Sequence changes in a minibinder against KdsC

The target is the bacterial 3-deoxy-D-manno-octulosonate 8-phosphate phosphatase KdsC, and the binder is a 69-residue minibinder. Every structure and binding outcome here is computed rather than measured.

Target sequence: MARSSRIAASVAARARKVRLLLVDVDGVLTDGRIYLLSRPDGTALEMKAFSAYDGAGLKLARVAGLRTGLITGRESAATSRRARELDMEFVYQGIADKIVTFRKLVQRAGVEVSEIAYVGDDLPDLPILERVGLAIAVANAVPEVKRQAHYVTRATGGNGAVREVVELILKAQGKWANLLSKARA

Starting design: MSEEFEIEGVRVRRVGNGYYKIEAEDPETGRRYLYVAAEELSEEDLKEILRVLRANGIKVKSITEVKED

The binder lays its fourth strand and the following loop along target E46 to A52, pairing backbone to backbone. From that strand, binder Y35 reaches target F50 and the helix carrying R81, R82 and E85. The binder's first helix covers a largely hydrophobic patch of target Y35, L37, L45 and M47. Each variant is built on the running best, initially this design.

The first change is N56A, at a binder helix residue resting on target Y35. For binding to the target, N56A is predicted to be neutral. Alanine still touches that ring, suggesting the amide is dispensable. The change is not kept.

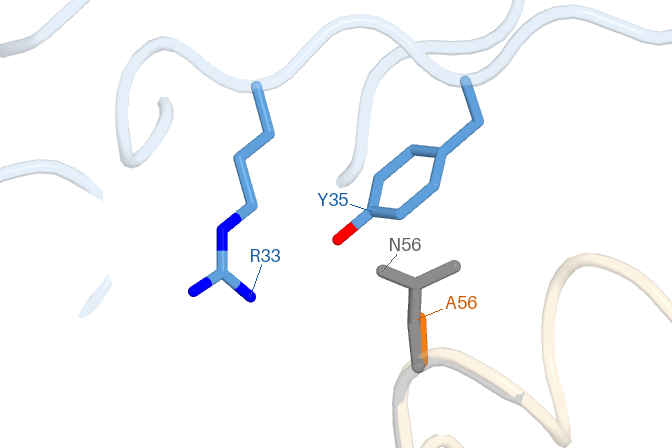
Binder N56A beside target R33 and Y35, with the old side chain gray, the new one orange and target residues blue. The close-ups each come from a single predicted structure, whose polar contacts are dashed; a bond that most other predictions lack is treated as absent in the text.

Next come R32E, D45N and E68Y. Binder R32, on the fourth strand, hydrogen-bonds to target G158 and N159. Helix residue D45 forms a salt bridge with target R39, as loop residue E68 does with target R81 and R84. Relative to the running best, these changes make a far poorer predicted binder. No reliable pose emerges. Lost charge pairing may contribute, but the changes cannot be separated.

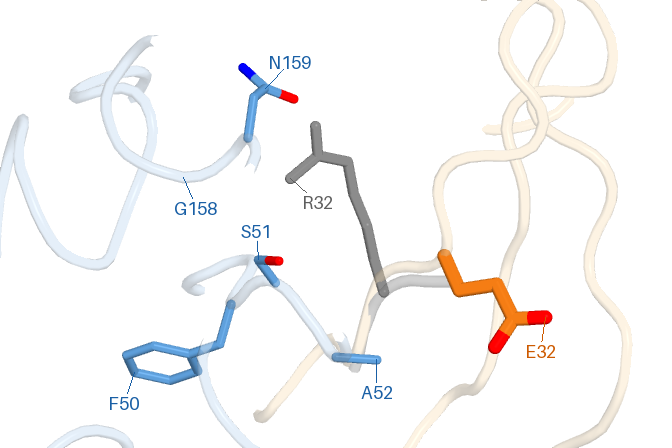
Binder R32E with target F50, S51, A52, G158 and N159.

Another variant combines D26N, G30S and L53S. Binder strand residues D26 and G30 have no lasting target contact, while helix residue L53 sits against target Y35 and M47. Benchmarked against the running best, it ranks lower for predicted binding. S53 loses those contacts and the binder shifts. A small polar residue probably suits this patch poorly, though the other changes may matter.

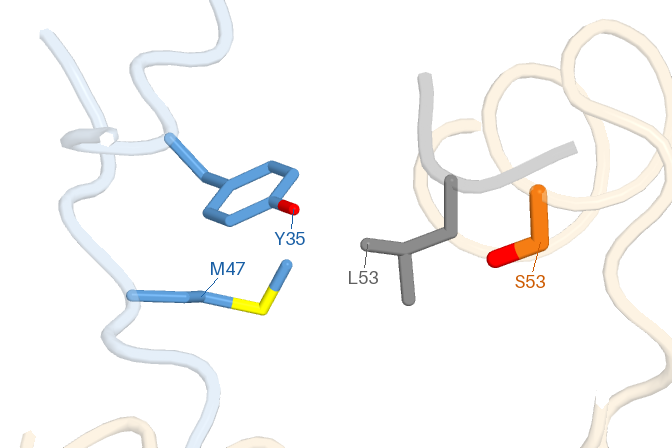
Binder L53S with target Y35 and M47.

R31Y, Y35A and L53Y are tried together. Binder R31 pairs with target A52, and L53 meets the hydrophobic patch. Binder Y35 lies against target F50, A78, R81 and R82 and hydrogen-bonds to R82 and E85. Per the model, the combination probably lowers affinity sharply. The binder's placement becomes uncertain. Removing so well-connected a tyrosine is a plausible cause, but is not tested alone.

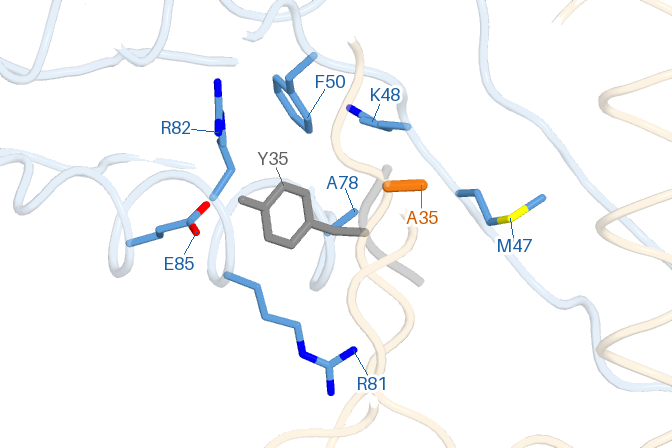
Binder Y35A, laid onto the earlier pose, with target M47, K48, F50, A78, R81, R82 and E85.

Y33F removes a hydroxyl from a binder strand residue that pairs with the backbone of target F50 and touches A52. Taken on its own, it appears to disfavor modelled binding. F33 only grazes target F50, G158 and N159, and the strand slips so that binder R32 and L34 pair with target A52 and F50. The contacts do not explain why the hydroxyl would matter.

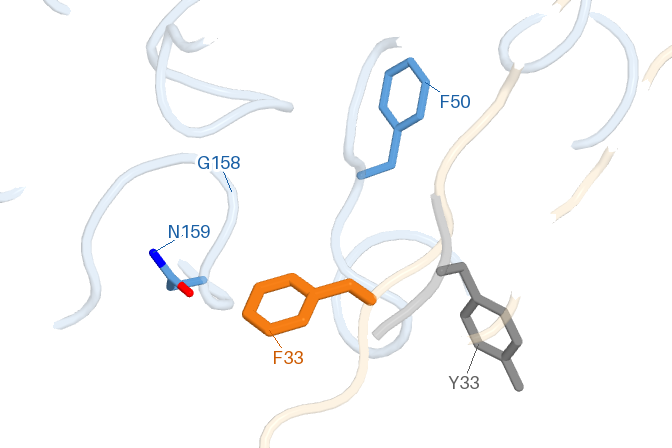
Binder Y33F with target F50, G158 and N159, the old binder laid onto the new pose.

R32K, Y33L and I58E alter the binder strand where it meets target G158, N159, F50 and A52, plus a loop residue touching target Y35. Here is what they do to this binder: predicted affinity stays about the same. The strand slips, K32 pairs with target A52, L33 makes only glancing contact, and E58 has no steady partner. Slippage is apparently not always costly. The starting design remains the running best.

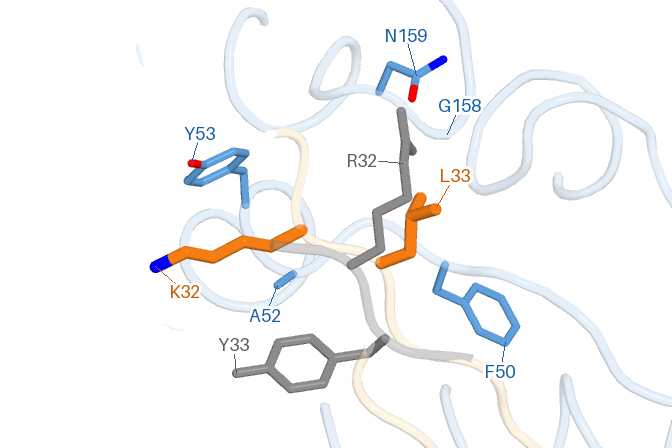
Binder R32K and Y33L with target F50, A52, Y53, G158 and N159, the old binder laid onto the new pose.

D45L replaces the binder aspartate that pairs with target R39 and touches target L45. For binding to the target, it is computed to be detrimental. The leucine contacts target L37 and L45, but this packing probably cannot repay the lost salt bridge. Some backbone hydrogen bonds also disappear, though they do so with the neutral N56A too.

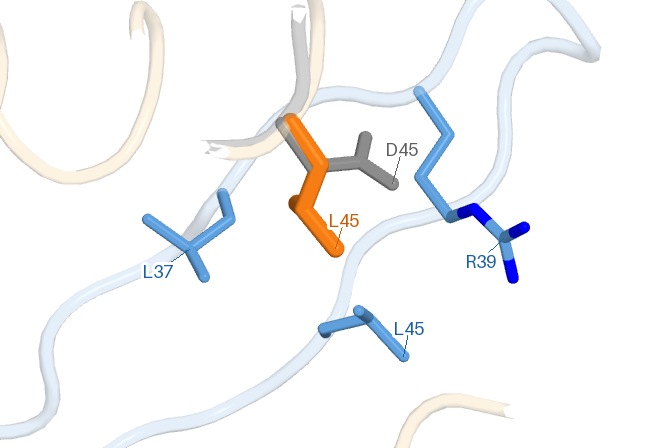
Binder D45L with target L37, R39 and L45.

L53F enlarges the binder side chain facing target Y35 and M47. Relative to the running best, it gives a much poorer predicted binder. F53 keeps target M47 but loses Y35, and the pose moves. The rigid ring probably fits this space less well than leucine.

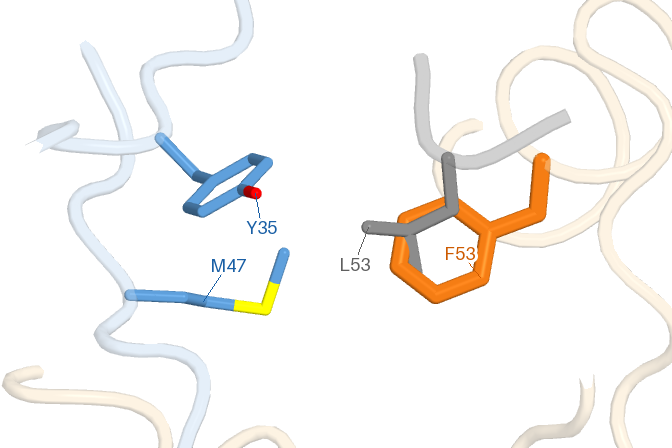
Binder L53F with target Y35 and M47.

V36K changes a binder strand residue that rests on target M47 and hydrogen-bonds through its backbone to target R81. Benchmarked against the running best, the variant ranks far lower for modelled binding. It has no dependable pose. A likely reason is that lysine brings positive charge to a hydrophobic contact near an arginine.

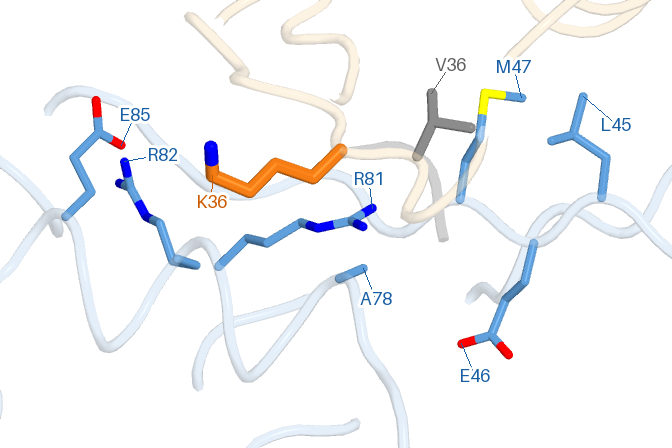
Binder V36K, laid onto the earlier pose, with target L45, E46, M47, A78, R81, R82 and E85.

T29D, A38P and E40D come next. Binder strand residue T29 hydrogen-bonds to target N159. In the loop, A38 brushes target R39, L45 and R81, and the E40 backbone bonds to R39. Per the model, the set probably leaves affinity about unchanged. The pose shifts, D29 loses contact, P38 settles on target L45 and D40 keeps the backbone bond. Gains and losses may cancel, and the set is dropped.

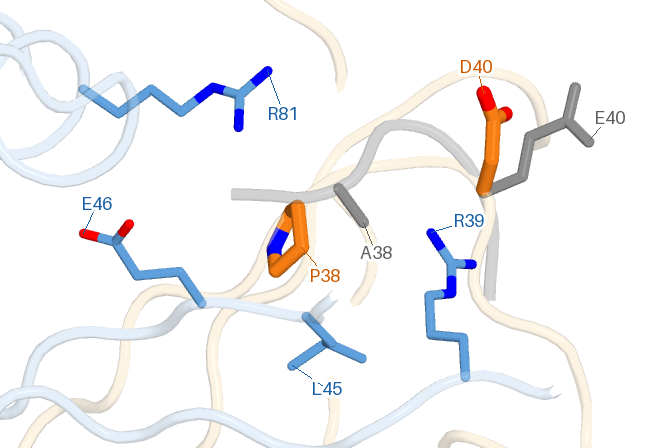
Binder A38P and E40D with target R39, L45, E46 and R81.

Y19H alters a residue on the binder's third strand that lies against target R81. By itself, it appears to strongly disfavor predicted binding. The binder cannot be placed with confidence. The larger tyrosine ring may give the arginine a better surface to rest on.

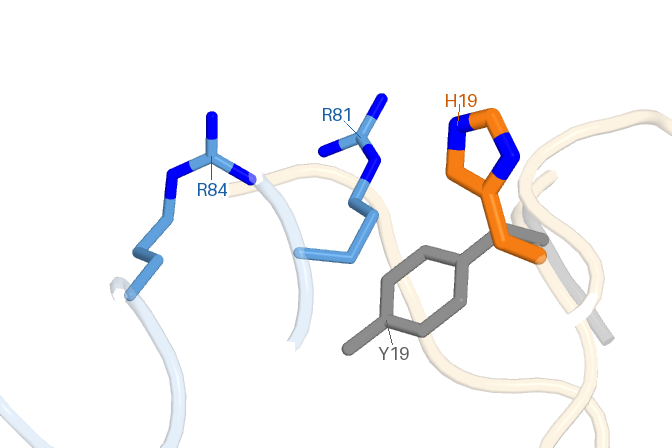
Binder Y19H with target R81 and R84.

I58Y, E68A and D69N all fall in binder loops. I58 touches target Y35, E68 pairs with target R81 and R84, and D69 has no steady partner. Their effect on this binder is to raise predicted affinity. Y58 hydrogen-bonds to target Y35, while A68 and N69 merely skim the arginines, and binder R32 gains contact with target A49 and F50. The new hydrogen bond may help, though no change is isolated. This variant becomes the running best.

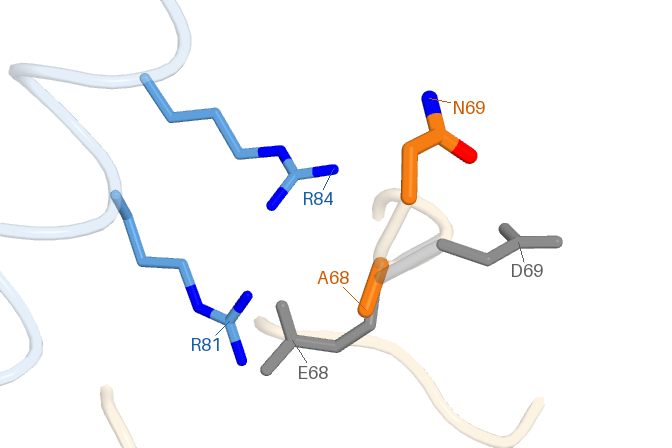
Binder E68A and D69N with target R81 and R84.

On that background come L34V, E40A and D45E. Binder strand residue L34 nestles against target Y35, K48 and A49, while E40 and D45 engage target R39. For binding to the target, the combination is predicted to be strongly detrimental. The strand slips, with V34 pairing with target F50 and touching A52 and R82. A40 scarcely reaches target R39, but E45 keeps the salt bridge. Loss of the leucine's packing is one possible cause.

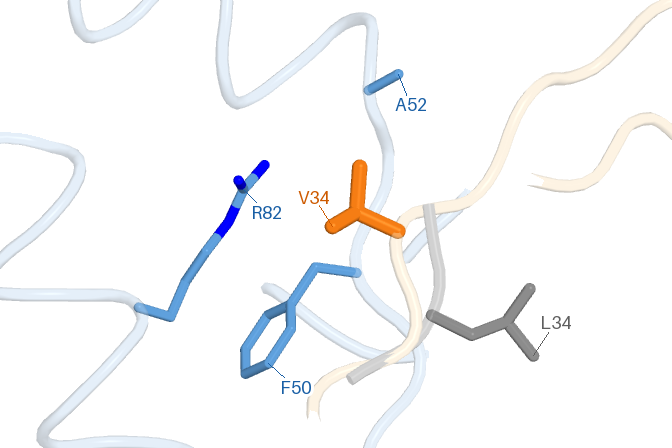
Binder L34V with target F50, A52 and R82, the old binder laid onto the new pose.

A38L enlarges a binder loop residue in light contact with target R39 and L45. Relative to the running best, it makes a far poorer binder in the model. L38 meets target A77 in a shifted pose, suggesting that the earlier arrangement lacks room for it.

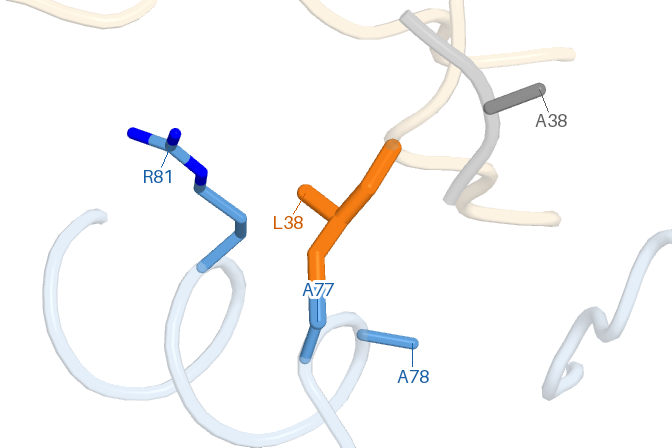
Binder A38L with target A77, A78 and R81, the old binder laid onto the new pose.

T29R changes the binder strand residue leaning on target N159. Benchmarked against the running best, the variant ranks higher for predicted binding. R29 keeps that contact and forms a salt bridge with target D31, which probably outweighs the like charge of nearby target R33. The change is carried forward.

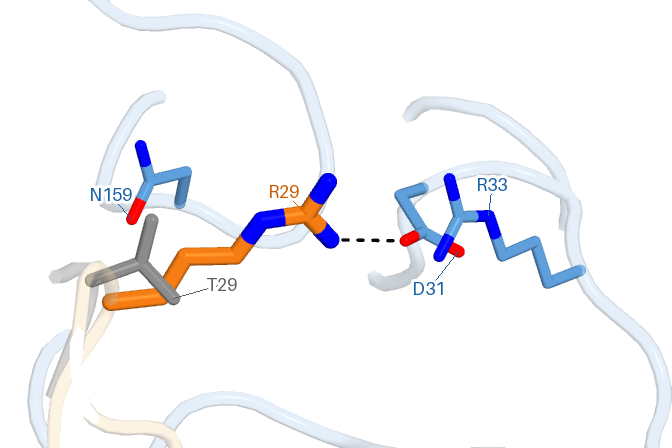
Binder T29R with target D31, R33 and N159.

R32Q, E40D and D45E follow. Binder R32 now touches target S51 and bonds to the G158 backbone, while the E40 backbone and D45 side chain hold target R39. Per the model, these changes probably boost affinity. Q32 rests on target A49, and both D40 and E45 form salt bridges with target R39. The added charge pairing may help, but E40D and D45E each appeared earlier in variants that did not improve, so credit stays with the set. All are kept.

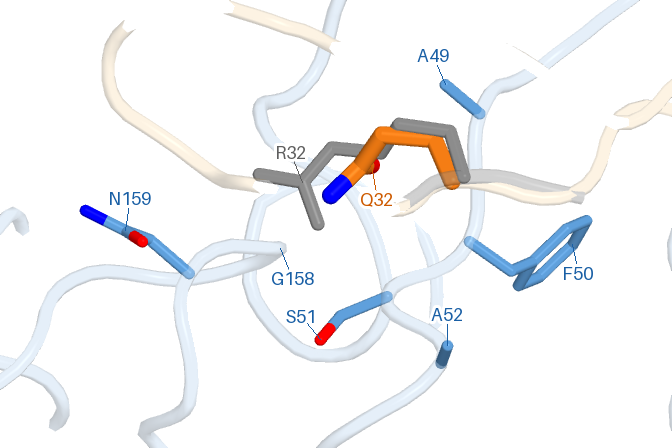
Binder R32Q with target A49, F50, S51, A52, G158 and N159.

The overall best carries T29R, R32Q, E40D, D45E, I58Y, E68A and D69N. It ranks far above the start for predicted binding, with a confidently modelled interface.

Final design: MSEEFEIEGVRVRRVGNGYYKIEAEDPERGRQYLYVAAEDLSEEELKEILRVLRANGYKVKSITEVKAN

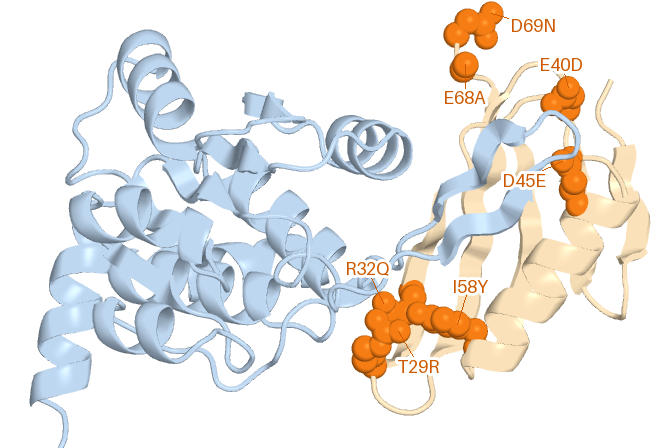
The whole final complex, with the target pale blue, the binder pale orange and side chains that differ from the start as orange spheres.

The predictions favor a binder strand paired with target F50 and A52, with tyrosines at binder 19 and 33 and compact aliphatic residues at V36 and L53. Binder L34 and Y35 also look central, though they are changed only in combinations. Around this core, the favored side chains are arginine at 29 for target D31, acids at 40 and 45 for target R39 and, less certainly, glutamine at 32 and a tyrosine at 58 that bonds to target Y35. The binder's N56 amide and E68 salt bridges appear dispensable. The predictions argue against lysine at binder 36, leucine at 38, histidine at 19, phenylalanine at 33 or 53, and removing the acid at 45.